The target was a halobacterial output domain-containing protein from Halobellus.

Target sequence: MTDDQERAVYQHEWSHVSPSIAVVESLSDAIRCEPTDLPALGDAVDADALDRLFSGPGADQPVRISFTYAGHPVTVSSDGTVTVDRLTGDSV

Starting minibinder: KSSIIEKIVRELKEEFEELNDDDYKIRAEFELSDDRIELNIIVINKKGKENYVYVIIKVKLFDLDDEEEIKEFVDDLIEVIKSIIKQ

Structure prediction before any mutation:
Amino acid sequence: MTDDQERAVYQHEWSHVSPSIAVVESLSDAIRCEPTDLPALGDAVDADALDRLFSGPGADQPVRISFTYAGHPVTVSSDGTVTVDRLTGDSV
Amino acid sequence: KSSIIEKIVRELKEEFEELNDDDYKIRAEFELSDDRIELNIIVINKKGKENYVYVIIKVKLFDLDDEEEIKEFVDDLIEVIKSIIKQ
């Protein structure tokens, strides 16, 4: 029996790319699909609010937001990281 | 600084109370100090989908003389949480 859990970490600069774009690009890379194969990010989180949270007056605050996007746990952090947990094991 | 932390916590608790109903379960835990608020939020919707929000708000990093900056940050955070709750 194997119990592997893989985590992919992607580093971004919020001054250069919006978090909403970074999430879509990071997940599509992690599961090896095209970004257009993913459901709209707005089905999982308000993309505009997410972008404002990390680019607005609180951009220097330590913030980490985790949510499920296309069946994968995704974490977005104020330090520029997007983490995708690739769940392995029993199903789906 | 601690009174500002209390204002932020009160506003967030009011918003979470307004969102919580028969269609959603929201569990929010606040860990407070004199310079930060740690939030751990778990949302379970009617479809059984669990969503997690973890936020640390370090009040020292805001310009404390500008309440509008704090309000904009809190409003954006609330909008993100609302969207996760309703997805």

All structures and binding outcomes described here were computed predictions, not laboratory measurements.

Round 1 applied Y54H+F62H to the starting design, the first lead. In the binder's third strand, Y54 had lain against target R64 and shared a backbone hydrogen bond with it, while F62, in the second helix, had touched target P57, G58 and Q61. The variant was expected to bind about as tightly as the current lead, which was kept. H62 had no stable contact, and H54 paired with target S66 instead. Neighbouring backbone bonds also moved two residues along the target's strand, so the new pairing may have compensated for the old.

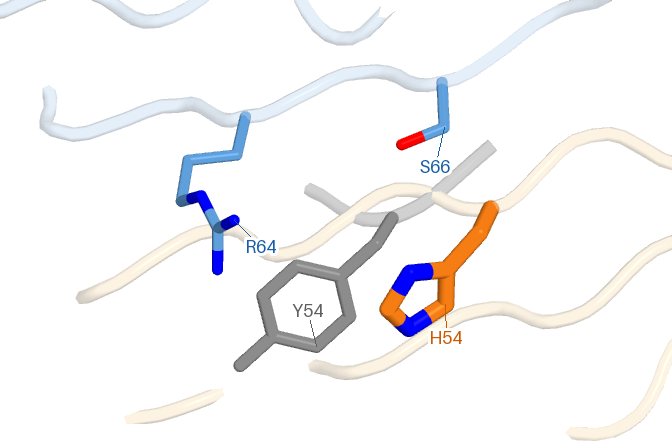
Y54H near target R64 and S66, with the old side chain in gray, the new one in orange and target residues in blue. Only one of the repeated predictions is pictured each time, with dashes for its possible hydrogen bonds; the text counts only contacts that most of the models share.

Round 2 tried L61K+D65Y. In the binder's second helix, L61 had rested on target Q61, whereas the loop residue D65 had no lasting contact. Here the replacements kept predicted binding roughly steady, and neither was adopted. Both new side chains only grazed the target around D60 and Q61, and two backbone bonds between the strands disappeared. The contacts did not explain why this cost so little.

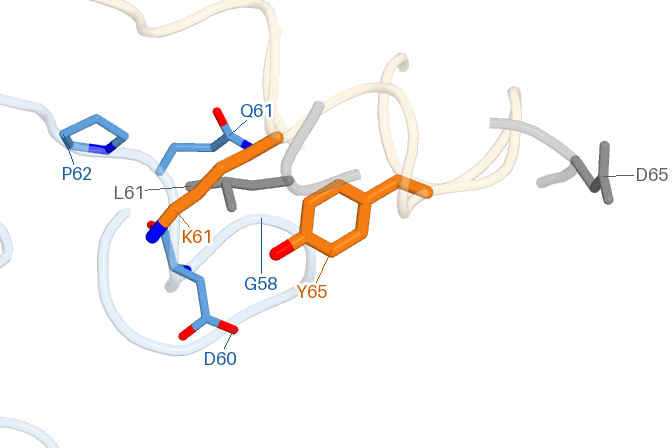
L61K+D65Y beside target G58, D60, Q61 and P62.

Round 3 placed E72V+F73I in the binder's third helix. E72 had touched target P57, and F73 had nestled among target L53, G58, Q61 and V63. The variant's modelled grip loosened, and it was set aside. V72 still met target P57, but I73 reached only P57 and G58, the binder shifted, and strand pairing was partly lost. A smaller, branched side chain probably could not fill the ring's space, although the two replacements were not tested separately.

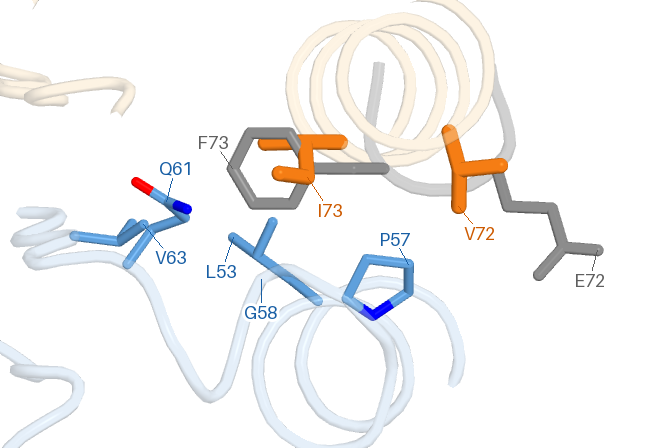
E72V+F73I with target L53, P57, G58, Q61 and V63.

Round 4 introduced S83K+Q87W near the binder's C terminus. S83 had touched target V45 and D46, and Q87 target D43 and A44, each also making a hydrogen bond to the target's backbone. In the prediction the complex formed less readily, so the current lead stayed. The binder moved, with W87 bonding to the backbone of target D43 and A44, and K83 lying against target A49 and R52. Losing the serine's bond and bringing two positive charges together may both have hurt.

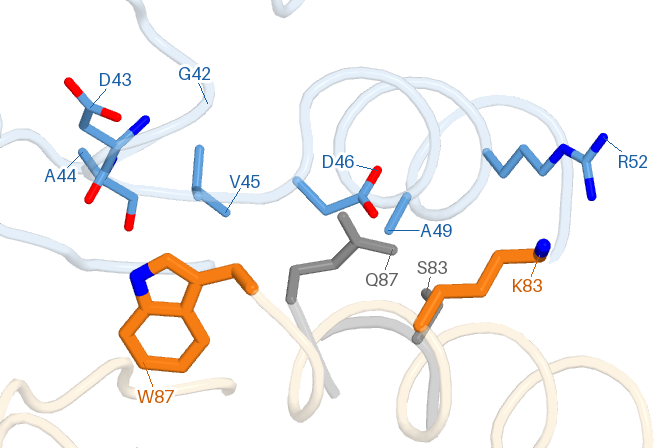
S83K+Q87W near target D43, A44, D46 and R52, with the old binder superimposed on the new pose.

Round 5 combined I56L+E72Q. The binder's I56 had touched target P62 and paired with its backbone, while E72 had met target P57. Predicted binding stayed about level, and the current lead was retained. Q72 made no stable contact, and L56 paired with target R64 as the strand slid by two residues, much as in round 1. This suggested that the strands could pair comparably in either alignment.

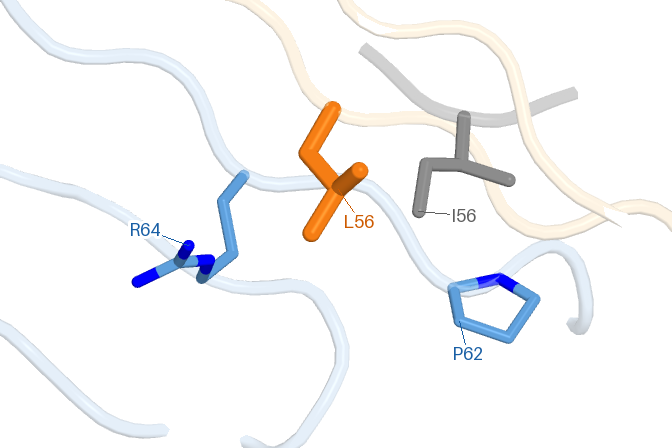
I56L alongside target P62 and R64.

Round 6 made E72D+E79P in the binder's third helix, where E72 had touched target P57 and E79 had sat near the similarly negative target D46. The computed interaction lost strength against the current lead, and the pair was dropped. Both new residues merely brushed the target, and several strand contacts vanished. Proline lacks the amide hydrogen that a helix uses for bonding, so distortion may have outweighed any relief from charge repulsion.

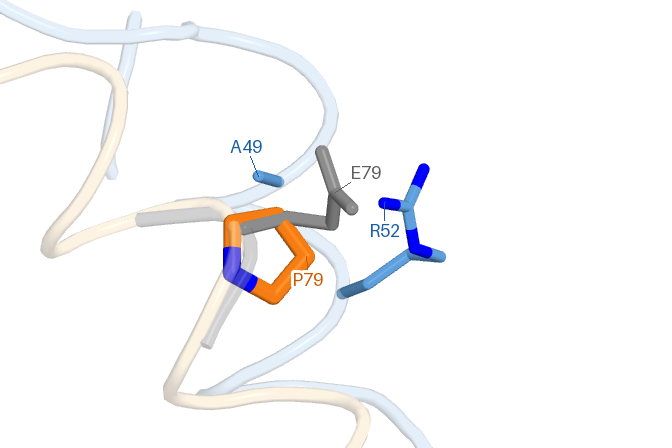
E79P with target A49 and R52.

Round 7 altered the binder's third strand with Y54Q+V55Y. Y54 had paired with target R64, and V55 had leaned on target V63. The variant was expected to bind more weakly than the current lead and was not kept. Neither new residue held a contact, and backbone bonds were lost on both sides of them. One plausible reading was that tyrosine was too bulky for the valine's place and pried the strands apart.

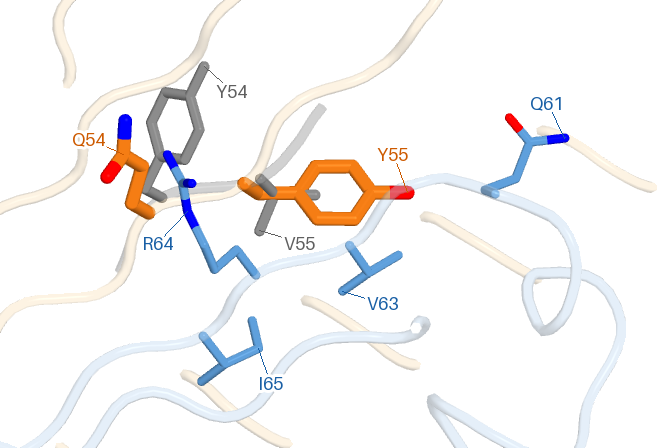
Y54Q+V55Y opposite target Q61, V63, R64 and I65.

Round 8 tested F62H+S83V. The binder's F62 had touched target P57, G58 and Q61, and S83 had bonded to the backbone of target D46. Here the replacements lowered predicted binding and were discarded. H62 lost touch with the target, while V83 stayed against target V45 and D46 without the hydrogen bond. Since F62H had been tolerated in round 1, the missing serine hydroxyl was a reasonable suspect, though an unproven one.

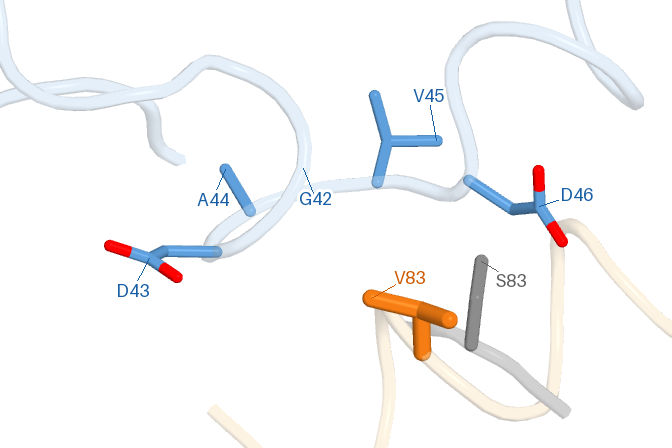
S83V beside the target stretch from G42 to D46.

Round 9 brought in E50D+D76S. The binder's E50, in the third strand, had no stable contact, while D76, in the third helix, had touched target L53 and formed a salt bridge with target R52. Modelled binding dropped, leaving the current lead in place. S76 still touched both residues, but a neutral side chain could not preserve the charge pair. That loss may have mattered, as may aspartate's poor fit to strands, although D50 remained out of contact.

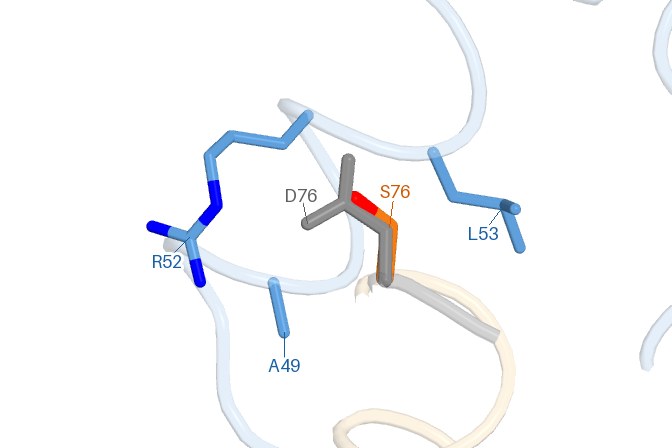
D76S near target A49, R52 and L53.

Round 10 examined E50D+F62L, changing the binder's non-contacting E50 and the ring that had lain on target P57, G58 and Q61. The complex was predicted to form less readily, and the variant was rejected. Neither new residue engaged the target, and strand bonds were lost despite a new salt bridge from binder E79 to target R52. The ring had been dispensable in round 1, so E50D, present in two weaker variants, may have contributed.

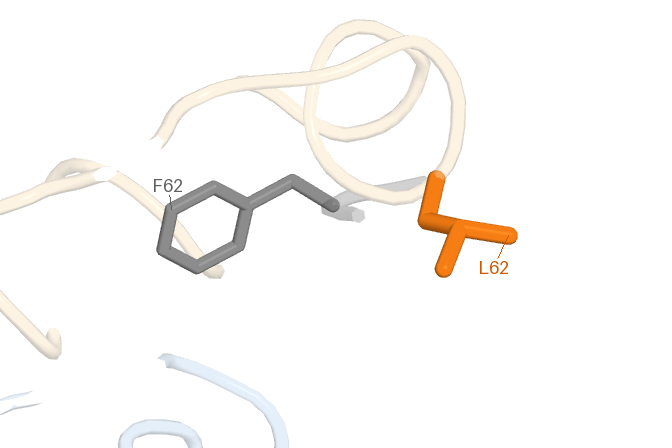
F62L, with the old binder overlaid on the new pose and no target residue near enough to draw.

Round 11 used N51H+F73A. The binder's N51 had only skimmed target F67 and T68, whereas F73 had contacted target L53, G58, Q61 and V63. The predicted grip loosened, so neither replacement went forward. H51 had no lasting contact, and A73 scarcely reached target L53 and G58. Together with round 3, this hinted that the largely nonpolar patch needed a large side chain to cover it.

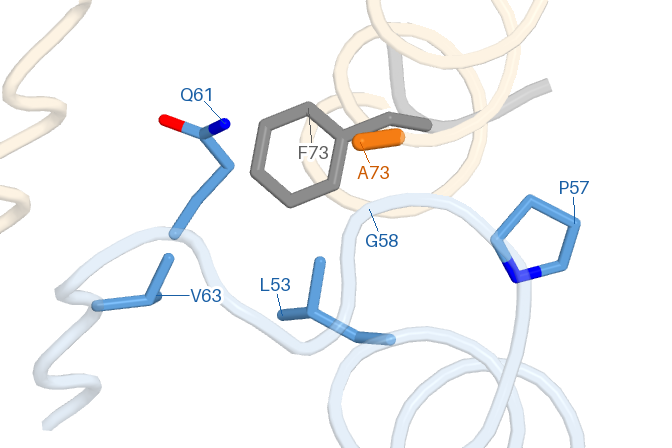
F73A amid target L53, P57, G58, Q61 and V63.

Round 12 reversed two binder charges with D21K+E72K. D21, in the first helix, had no stable contact, and E72 had touched target P57. The modelled interaction gained strength, and this variant became the current lead. Neither lysine held a steady contact, although binder Y52 gained a hydrogen bond to target S66. Direct contacts explained little, but the target was rich in acidic residues, so a less negative binder may have met less long-range repulsion.

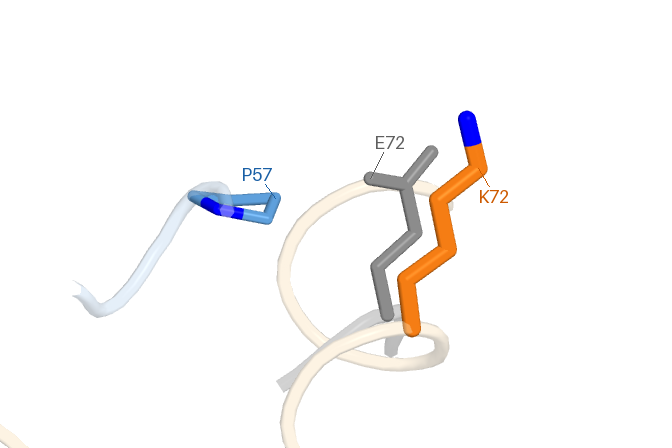
E72K next to target P57.

Round 13 added D65Y+V80I to that lead. The binder's D65 had made no lasting contact, and V80, in the third helix, had sat against target A49, L50 and I65. The variant was expected to bind more tightly and took over as the current lead. Y65 lay across target G56, P57 and D60, hydrogen bonding to D60 and the backbone of G56, while I80 touched target A49, L50 and L53. A new loop anchor and fuller nonpolar packing probably helped, but D65Y had brought no gain alongside L61K in round 2, so the credit could not be assigned to either alone.

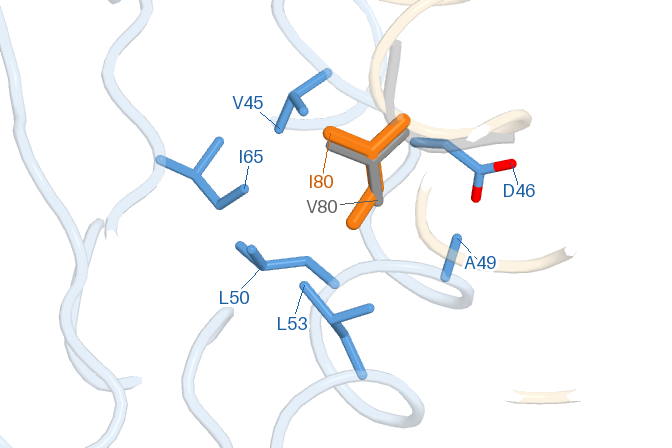
V80I among target A49, L50, L53 and I65.

Round 14 put I56V+I57G into the binder's third strand. I56 had made backbone bonds with target Q61 and P62, and I57 had just brushed Q61. Here the replacements sharply lowered predicted binding and were not retained. Both new residues bonded to target Q61, but backbone pairing with target P62, R64 and S66 was gone. Glycine's flexibility and lack of a side chain may have destabilized the strand.

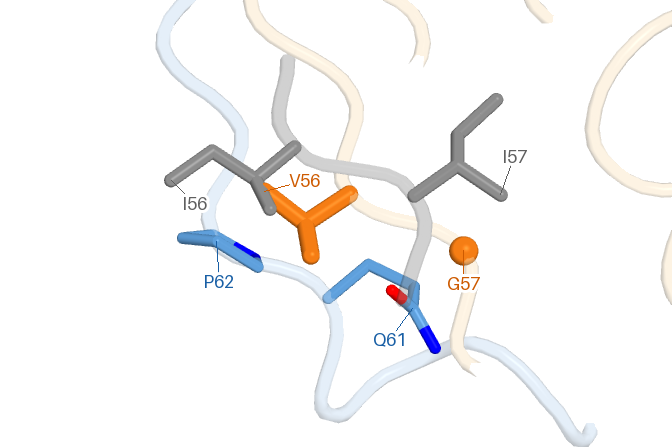
I56V+I57G beside target Q61 and P62.

Round 15 tried N51A+V74A. In the current lead, N51 had rested on target F67, while V74, in the third helix, had no stable target contact. Computed binding dropped steeply, and the lead was unchanged. Neither alanine engaged the target, and binder F73 lost its contact with target Q61. These modest changes did not account for so large a fall; V74 may have supported the binder's own fold.

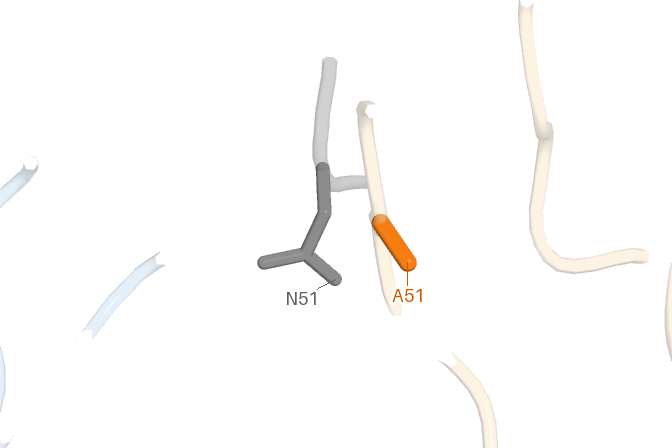
N51A, with the old binder superimposed on the new pose and no target residue within drawing range.

Round 16 introduced I56K+L61K. The binder's I56 had bonded to target Q61 and P62 and lain against the proline, and L61 had touched Q61. The modelled complex formed far less readily, so the pair was abandoned. K56 paired with target R64 in a shifted alignment, and K61 met target D60. A similar slide and L61K had each been tolerated in earlier designs, which suggested, without proving it, that a charge suited position 56 poorly.

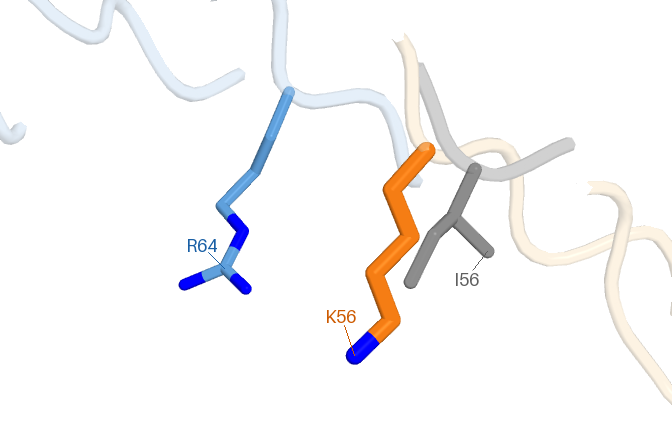
I56K near target R64, with the old binder laid over the new pose.

Round 17 made R27K+I85A, in the binder's first strand and third helix, where neither residue had steadily touched the target. The predicted grip neither tightened nor loosened appreciably, and the current lead stood. The new residues also stayed out of contact, with only small adjustments elsewhere. Both positions apparently tolerated these changes because they lay outside the interface.

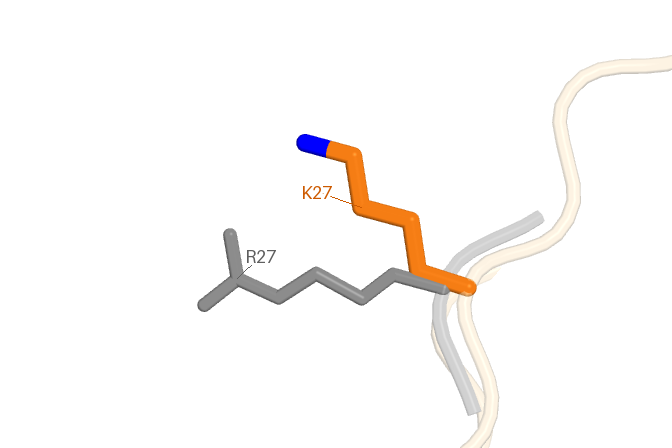
R27K, with no target residue close enough to show.

Round 18 tested L61F+L77Q. The binder's L61 had leaned on target Q61, and L77, in the third helix, had lightly touched target L53 and I65. The computed interaction lost a great deal of strength against the current lead, which was kept. The variant could not be placed reliably on the target, so no new contacts could be read. A polar glutamine in nonpolar surroundings may have upset the packing, but the larger ring at position 61 could also have contributed.

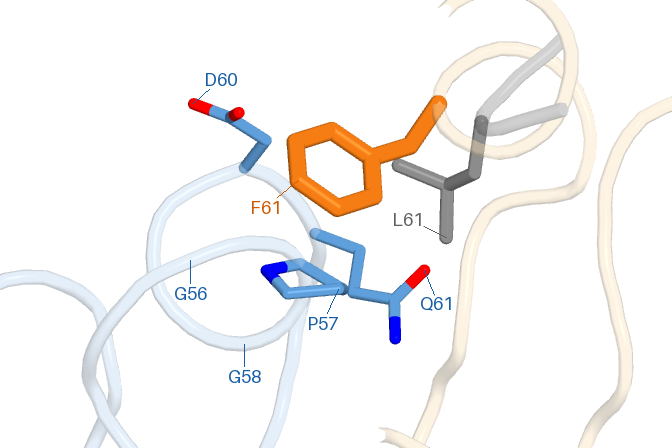
L61F near target G56, P57, G58, D60 and Q61, with the variant overlaid on the earlier design's pose.

The best design overall came from round 13 and carried D21K+D65Y+E72K+V80I. It was predicted to bind far better than the starting design, with a confidently modelled interface.

Final sequence: KSSIIEKIVRELKEEFEELNKDDYKIRAEFELSDDRIELNIIVINKKGKENYVYVIIKVKLFDLYDEEEIKKFVDDLIEIIKSIIKQ

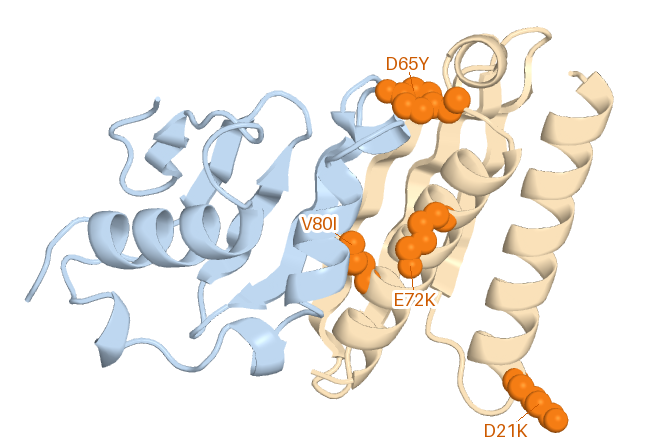
The whole final complex, with the target in pale blue, the binder in pale orange and side chains differing from the start as orange spheres.

Taken together, the predictions favored a binder whose third strand paired with the target's, through backbone bonds from binder Y52, Y54 and I56 to target S66, R64 and P62. Nonpolar side chains at binder positions 53, 55 and 56 accompanied that pairing. On the third helix, they favored a large aromatic at 73 over target L53 and V63, an acid at 76 facing target R52, a branched nonpolar residue at 80 against target A49 and L50, and a small hydrogen-bonding residue at 83 for the backbone of target D46. The best design also had a tyrosine at 65 reaching target G56 and D60, and lysines at 21 and 72 that reduced its negative charge.

Because replacements always came in pairs, these individual preferences remained inferences. Within that limit, the predictions argued against binders with glycine in the pairing strand, proline in the third helix, a bulky residue at 55, lysine at 56 or 83, a smaller side chain at 73 or 74, or a polar one at 77.